# Fitting a helical binder to a mixed surface

How does a small protein cover a surface that is part oily and part charged? Burying hydrophobic side chains is favorable, but any carboxylate or backbone amide that loses its water along the way needs a new partner. Our site poses this problem, with aromatic and aliphatic residues lying among acidic side chains and stretches of accessible backbone. It belongs to an iron-sulfur cluster biosynthesis family protein from Lactobacillaceae.

Here is the target: MDIKITFDSEAAEILKNKKAANEAILLDLDDGVGMFSKVGQCSLDTSFRILLVEKDIDFKSDYSVEIDSNIDPIYIKASSDYIFTENITFRVRPNSQTLQMSSSAGLIDGTVNVEHIKKEEV

And here is our starting minibinder, 70 residues long: SDPYFELILKKAEKRLDYFKKKGVVSEHEVEVFIKFLIKFYENNEGNAEAVKTMANLMLEEIGEELKALQ

Modelled complex:
Amino acid sequence: MDIKITFDSEAAEILKNKKAANEAILLDLDDGVGMFSKVGQCSLDTSFRILLVEKDIDFKSDYSVEIDSNIDPIYIKASSDYIFTENITFRVRPNSQTLQMSSSAGLIDGTVNVEHIKKEEV
Amino acid sequence: SDPYFELILKKAEKRLDYFKKKGVVSEHEVEVFIKFLIKFYENNEGNAEAVKTMANLMLEEIGEELKALQ
Repeated sequence: MDIKITFDSEAAEILKNKKAANEAILLDLDDGVGMFSKVGQCSLDTSFRILLVEKDIDFKSDYSVEIDSNIDPIYIKASSDYIFTENITFRVRPNSQTLQMSSSAGLIDGTVNVEHIKKEEV
Repeated sequence: SDPYFELILKKAEKRLDYFKKKGVVSEHEVEVFIKFLIKFYENNEGNAEAVKTMANLMLEEIGEELKALQ
């Protein structure tokens, strides 16, 4: 897999300001499975989140695929690997602190939130 | 309803069934694939051509995974 995820300068600043040095970046498609899922498997709503997870949490058991980026490596679940067919760009959604996720094929997700995962939950 | 979009979904489901029988995708992954395309259709103002493009790219990726196993 030779794709890259690129945050534009504004999106990169948001992540830089939110991310601690001891955190990894996960790009999570919340499809109802996985250690950080908030929705049930019967939900019709699938959405992307950027998760900032302390590196000493064992997230790689689920988020085992690494993708290059212009910030830090980004980890995804193997089950969502086929979605990452082309380079991905993140921009800031106008008038908000949320991100927009696109590829050359179109807008993938117009509302991508950045969330911290608390150590005590794992 | 959009019959062209529905046709794209039906064709994708047929190809995913083949991949499922080959063991490269699970039933859950098929469901996520279809939900993703529906959301992508909505995010792109009902542009079924964009959905067709995205679906073909995703199916091509799964096909490459199958080749790698053979």

Every structure and every change in binding we discuss is a computational prediction, not an observation. In each round, a script makes one or more substitutions in the current lead, the best binder so far, and we compare the variant with that lead.

## The hydrophobic patch and the strand beside it

Round 1 tries N43Q, which likely makes the binder much looser than the current lead. On helix 2, the binder's Asn43 rests against the target's Leu107 and hydrogen-bonds to the backbone of its Ile108. With glutamine, no reliable bound arrangement emerges. The amide is still there, so we might infer that an extra methylene carries it past its partner.

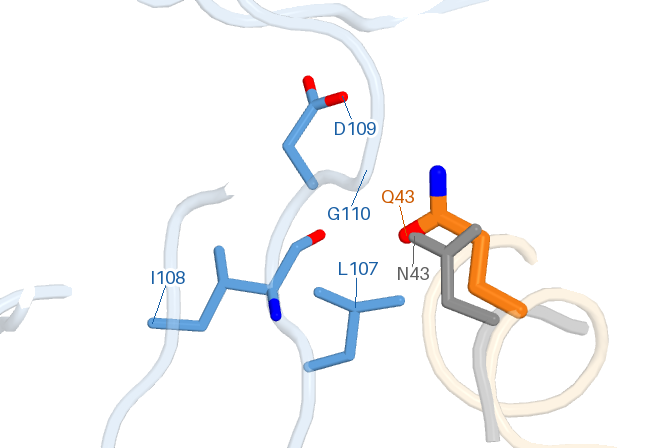
N43Q laid onto the lead's pose, with the old side chain in gray, the new one in orange, and target residues Leu107, Ile108, Asp109 and Gly110 in blue. Only one of the repeated predictions is pictured each time, with dashes for its possible hydrogen bonds; a bond that most other predictions lack is treated as absent in the text.

In round 2, the sequence containing F36I, N44V and L57H is predicted to bind far more loosely. In the lead, binder Phe36 sits among target Phe48, Ile83 and Ile108, binder Asn44 bonds to the backbone of target Leu107, and binder Leu57 lies against target Thr85 and Glu86. The variant cannot be placed with confidence, and disturbing any of these could be responsible.

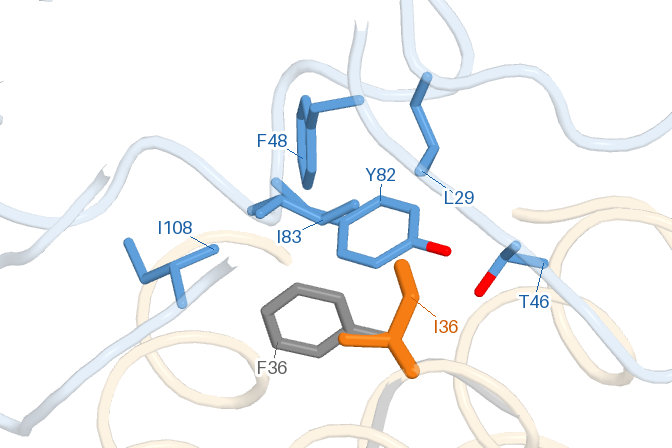
F36I overlaid on the lead's pose, with target residues including Phe48, Ile83 and Ile108.

Round 3 gives us the A50Y and M58Y form, which is expected to grip much less tightly. On helix 3, Ala50 only grazes the target's Ala105, while Met58 fits against the target's Tyr82 and Ile83. Bulky rings may crowd either spot, but we have no trustworthy complex to check.

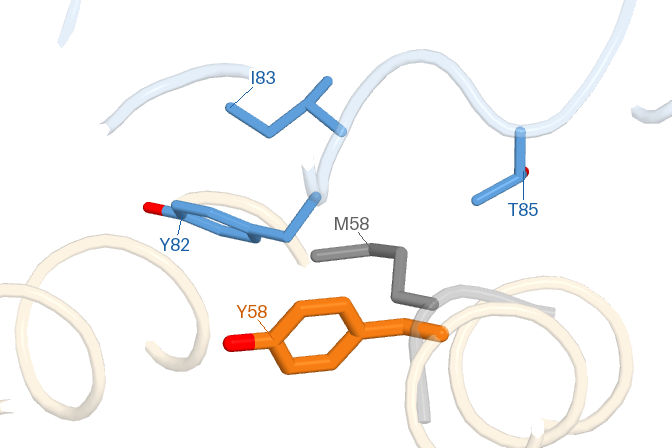
M58Y beside target Tyr82, Ile83 and Thr85.

In round 4, the modelled grip of the N43W variant loosens sharply. Its placement is uncertain, but an indole is much larger than an amide and probably cannot reproduce asparagine's bond to the backbone of target Ile108.

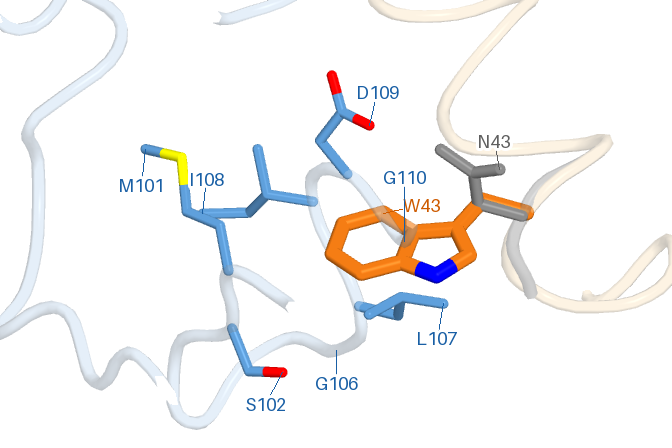
N43W superimposed on the lead's pose, near target Met101, Ser102 and Gly106 through Gly110.

Round 5 brings N43L, which likely makes a far looser binder too. No dependable pose results. Leucine is close to asparagine in size and could plausibly touch target Leu107, but its side chain cannot hydrogen-bond. Taken with glutamine and tryptophan, it suggests that this position needs both polarity and a particular reach.

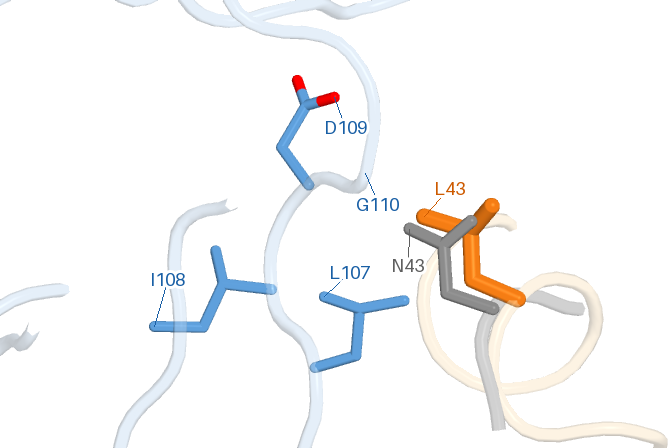
N43L set onto the lead's pose alongside target Leu107 through Gly110.

In round 6, the sequence carrying F36N and F40K is computed to bind far more weakly. The lead's Phe40 covers the target from Ala105 to Ile108, adjoining the patch under binder Phe36. Putting an amide and a charge there presumably sacrifices hydrophobic burial, though the variant has no settled pose and we cannot divide the blame.

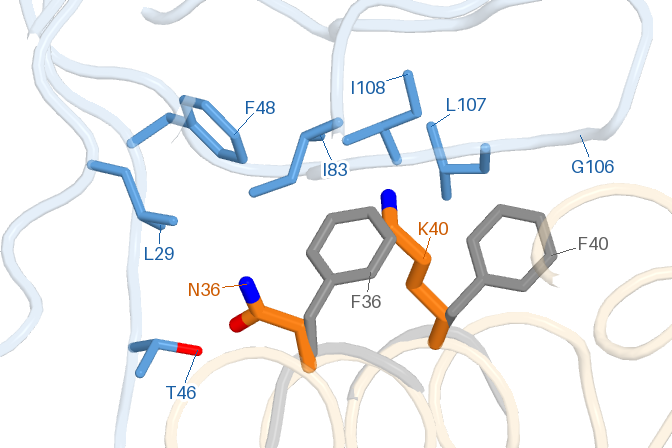
F36N and F40K on the lead's pose, with target residues including Phe48, Ile83, Leu107 and Ile108.

Round 7's E29D and M58Y form is predicted to hold the target much less tightly. The lead's Glu29 makes a backbone hydrogen bond with target Tyr82, the residue that binder Met58 also touches. What replaces these contacts is unclear. Tyrosine at 58 is common to this loss and that of round 3, which makes it a suspect, but neither round tests it alone.

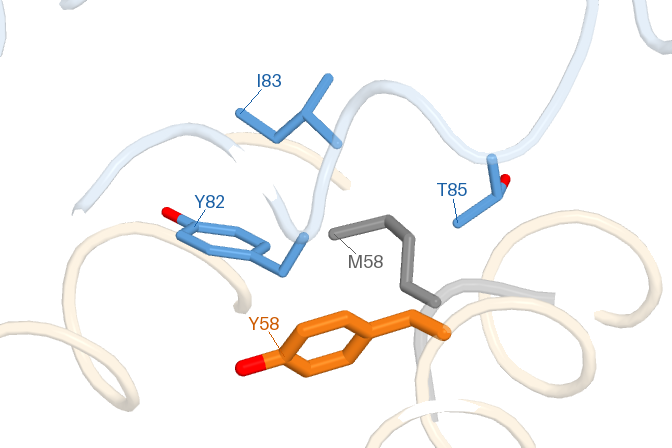
M58Y in this variant, shown with target Tyr82, Ile83 and Thr85.

## The two ends of helix 2

In round 8, the predicted grip of the E31K variant tightens greatly. Neither glutamate nor lysine makes a lasting contact with the target here. Elsewhere, binder Lys39 gains contact with target Thr46, but that hardly explains so large a change. One possibility is electrostatic, since replacing a negative charge with a positive one should suit an acidic site even at a distance. This variant becomes the current lead.

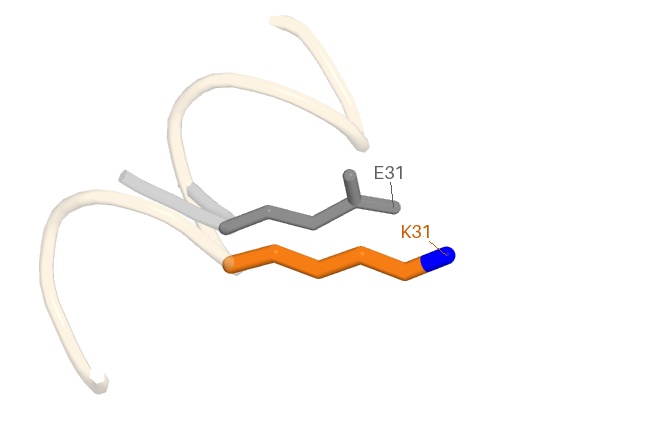
E31K, with no target residue near enough to be drawn.

In round 9, the sequence containing N43S and N44F is expected to bind much more loosely. The lead's Asn43 and Asn44 bond to the target backbone at Ile108 and Leu107, respectively. Serine may be too short to do that, and a phenyl ring has no suitable group, although we lack a convincing structure to confirm either idea.

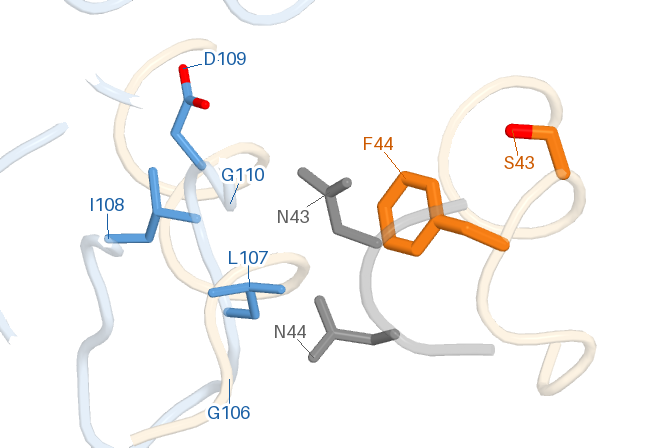
N43S and N44F laid over the lead's pose, beside target Gly106 through Gly110.

Round 10's E29Q and I62L form grips more tightly in the prediction. In the current lead, Glu29 only brushes target Ser79 and Tyr82. Gln29 bonds to the backbone of that serine, lies against the tyrosine and makes a backbone hydrogen bond with it. Binder Leu62 touches target Tyr82, as isoleucine did. The contacts point toward the neutral amide, which is easier to bury than a carboxylate, but the substitutions are not tested separately. Both go forward.

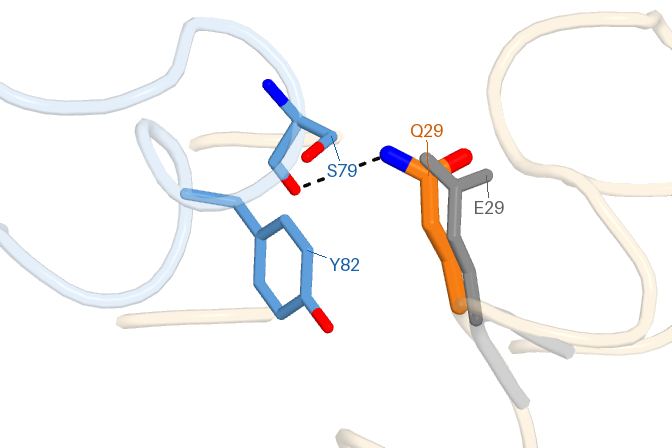
E29Q with target Ser79 and Tyr82.

In round 11, the computed grip of the Q29Y and M58S variant loosens greatly. It gives up the amide that reaches the backbone of target Ser79, and shrinks the side chain lying against target Tyr82 and Ile83. Either loss could matter, and the new arrangement is unresolved.

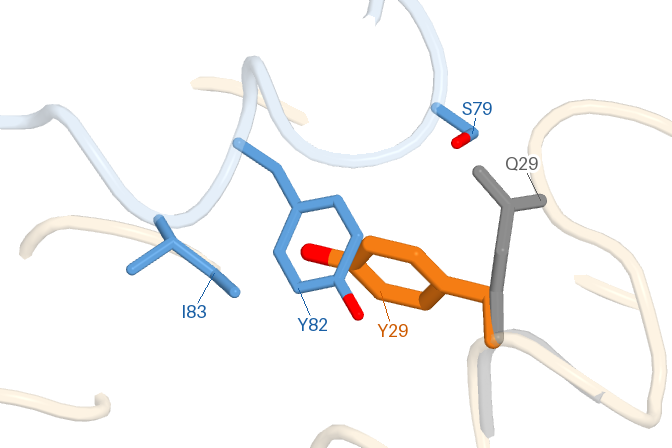
Q29Y placed on the lead's pose, near target Ser79, Tyr82 and Ile83.

Round 12 combines H28Y, N43T and L57I, likely making a much looser binder. The lead's His28 bonds to the backbone of target Asp31 and touches target Val33 and Gln41. Tyrosine may fit poorly there, while branching near the backbone reshapes binder positions 43 and 57. With no reliable pose, we can only note that replacing Asn43 has been costly on its own.

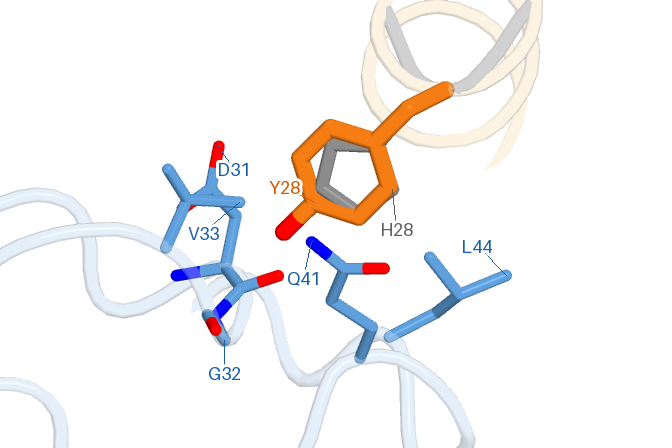
H28Y overlaid on the lead's pose, with target residues including Asp31, Val33 and Gln41.

In round 13, the sequence with V32F, F40W and N43D is predicted to bind far more loosely. The lead's Val32 meets target Asp31 and its Phe40 covers the target's strand, so larger rings may not fit. Aspartate at 43 keeps asparagine's shape but loses its hydrogen-bond donor and brings negative charge near target Asp109. These remain inferences, because the variant finds no clear seat.

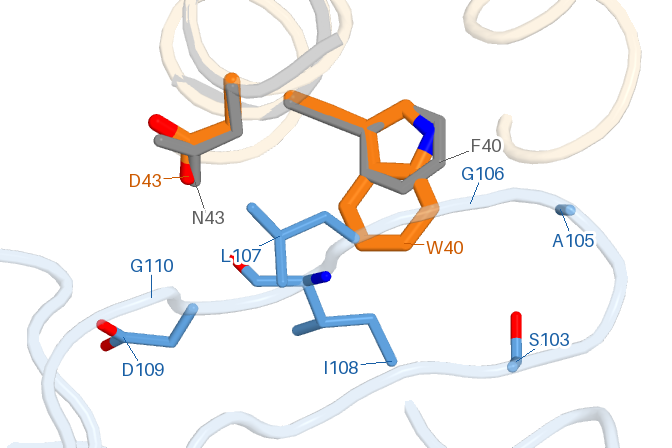
F40W and N43D on the lead's pose, beside target Ser103 and Ala105 through Gly110.

## The acidic residues around the patch

Round 14's V32T, T53K and E61K form is modelled to grip more tightly. Binder Glu61 had put a negative charge close to target Asp81. Lys61 forms a salt bridge with it instead, and bonds to the target backbone at Asp81 and Phe84. Binder Thr32 keeps valine's contact with target Asp31 while adding a hydrogen bond, and binder Lys53 settles against target Ala105, which threonine scarcely reached.

Binder His28, Phe33 and Lys35 also gain contacts. Turning repulsion into attraction is an appealing explanation, but the credit belongs to the set, and all three substitutions enter the current lead.

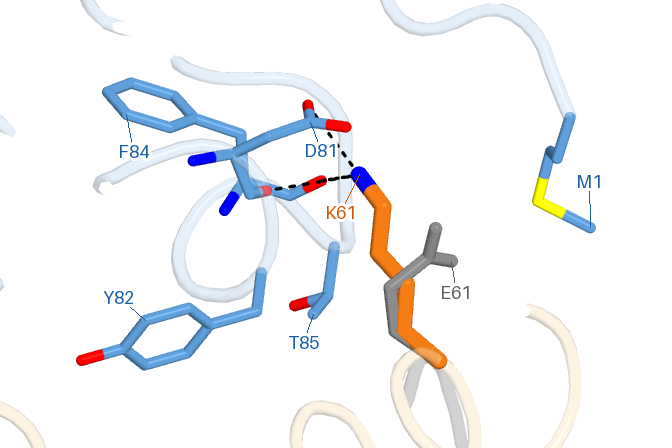
E61K with target residues including Asp81, Tyr82 and Phe84.

In round 15, the predicted grip of the H28Y, Q29M and L57V variant loosens. Binder Tyr28 barely reaches target Asp31, binder Met29 touches target Ser79 and Tyr82 without glutamine's hydrogen bonds, and binder Val57 loses target Glu86. The binder's Thr32 also loses its hydrogen bond, and its Asn44 stops packing against target Leu107. New bonds from binder Lys39 to target Ser47 and Asp109 apparently do not compensate.

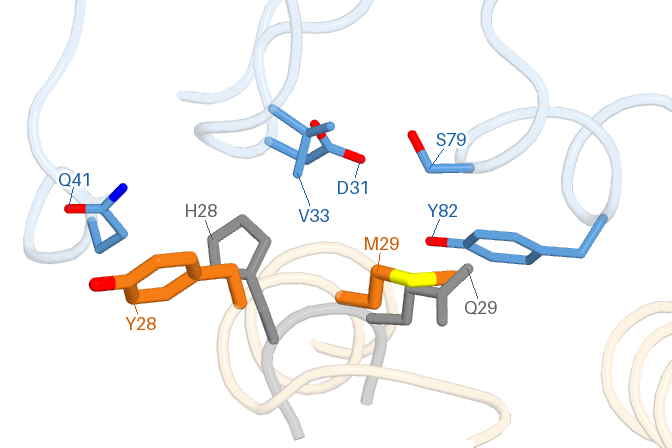
H28Y and Q29M with target Asp31, Val33, Gln41, Ser79 and Tyr82.

Round 16 pairs K22E with K61H, likely leaving the binder neither tighter nor looser. Position 22, on helix 1, has no persistent target contact in either form. Binder His61 gives up the salt bridge and backbone bonds, but hydrogen-bonds to target Asp81 and still touches target Tyr82. Perhaps a compatible polar partner matters more here than a full positive charge. We keep the current lead.

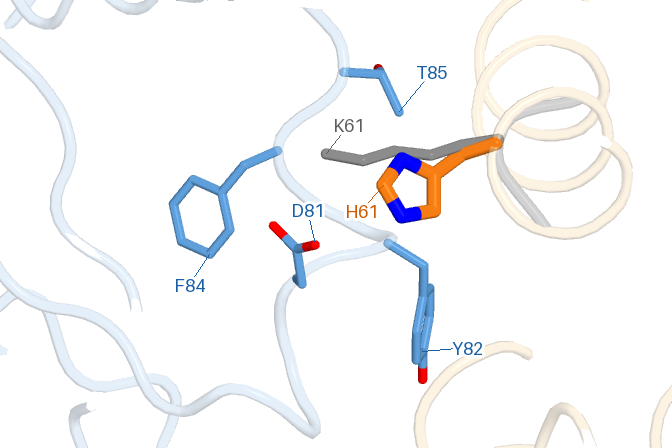
K61H beside target Asp81, Tyr82, Phe84 and Thr85.

In round 17, the sequence containing F36Y, K39E and L62E is expected to bind far more weakly. The lead's Lys39 forms a salt bridge with target Asp45, which glutamate would tend to repel. The other substitutions bring a hydroxyl to the hydrophobic patch and a charge against target Tyr82. Each is a plausible cost, but the complex is too uncertain to tell us more.

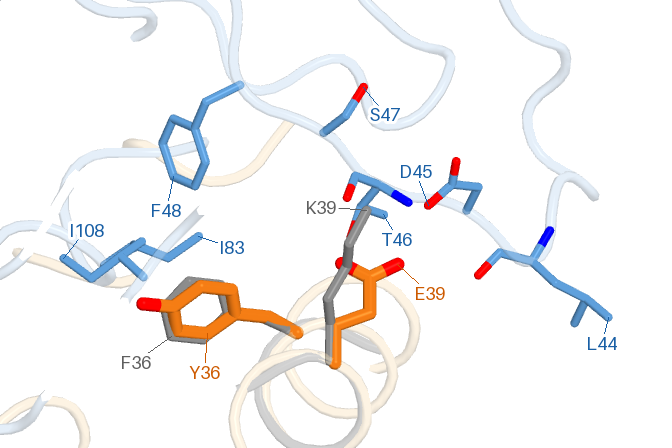
F36Y and K39E superimposed on the lead's pose, with target residues including Asp45, Phe48, Ile83 and Ile108.

Round 18's K35R and N44L form is computed to grip much less tightly. Binder Lys35 bonds to the target backbone at Gln41 and Ser43 while lying along target Leu44 and Thr46. Arginine retains the charge but may not fit that loop, and leucine cannot replace the bond from binder Asn44 to target Leu107. No credible pose is available to separate these explanations.

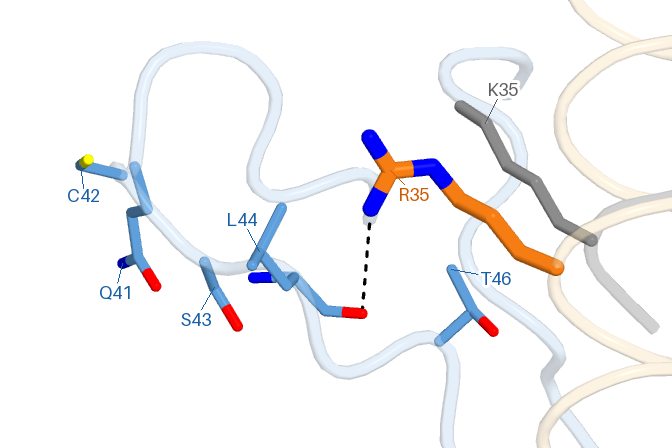
K35R beside target Gln41, Cys42, Ser43, Leu44 and Thr46.

In round 19, the modelled grip of the K53R variant neither tightens nor loosens. Lysine's contact with target Ala105 gives way to a salt bridge between arginine and target Glu86. It seems an even trade, perhaps because charged groups must shed water to pair up. Lys53 stays in the lead.

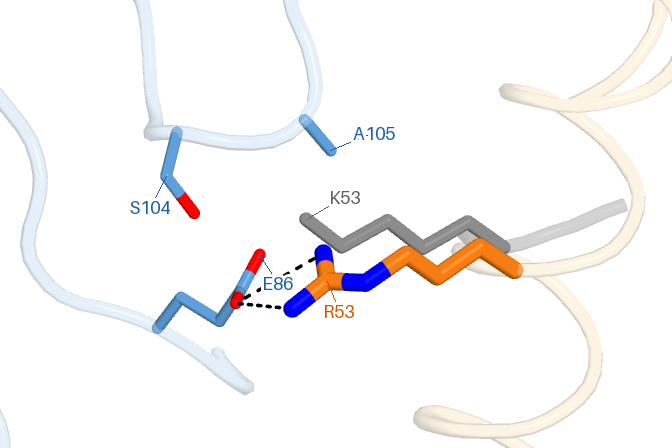
K53R with target Glu86, Ser104 and Ala105.

## The whole interface

Our best design is the lead from round 14, carrying E29Q, E31K, V32T, T53K, E61K and I62L. It is predicted to bind far more tightly than the starting design, and its interface is modelled with confidence.

Here is its sequence: SDPYFELILKKAEKRLDYFKKKGVVSEHQVKTFIKFLIKFYENNEGNAEAVKKMANLMLEKLGEELKALQ

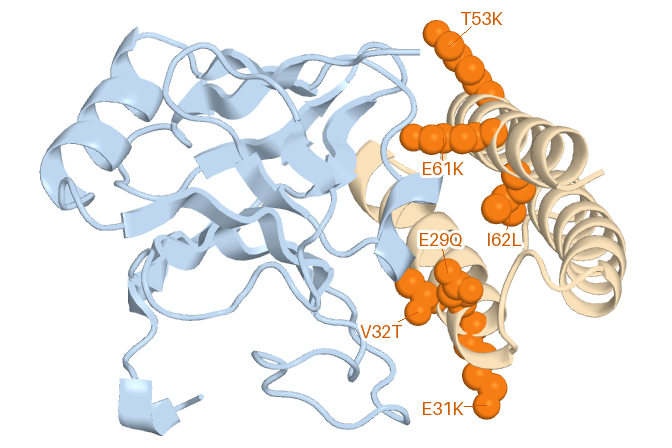
The final complex, with the target in pale blue, the binder in pale orange, and side chains that differ from the start as orange spheres.

So what does this target want? At the center, the predictions favor hydrophobic side chains: binder Phe36 and Phe40 over the patch around target Phe48, Ile83 and Ile108, binder Phe33, Met58 and Leu62 around target Tyr82, and binder Leu57 beside target Thr85. That advice rests on contacts and combined substitutions, so their individual contributions remain uncertain.

Around that center, they favor polar side chains that reach the target's backbone. Binder Asn43 is the clearest case, since even glutamine brings a large predicted loss, and binder His28, Gln29, Lys35 and Asn44 play similar roles. Facing the target's acids, the favored binder offers Thr32 to Asp31, Lys39 to Asp45 and Lys61 to Asp81, though histidine may serve at 61. Lysine is preferred to glutamate at binder position 31 even without direct contact, and position 53 accepts lysine or arginine.

The predictions argue against adding negative charge toward this site, putting polar groups or bulkier rings into the hydrophobic center, and replacing the binder's asparagines along the target's strand.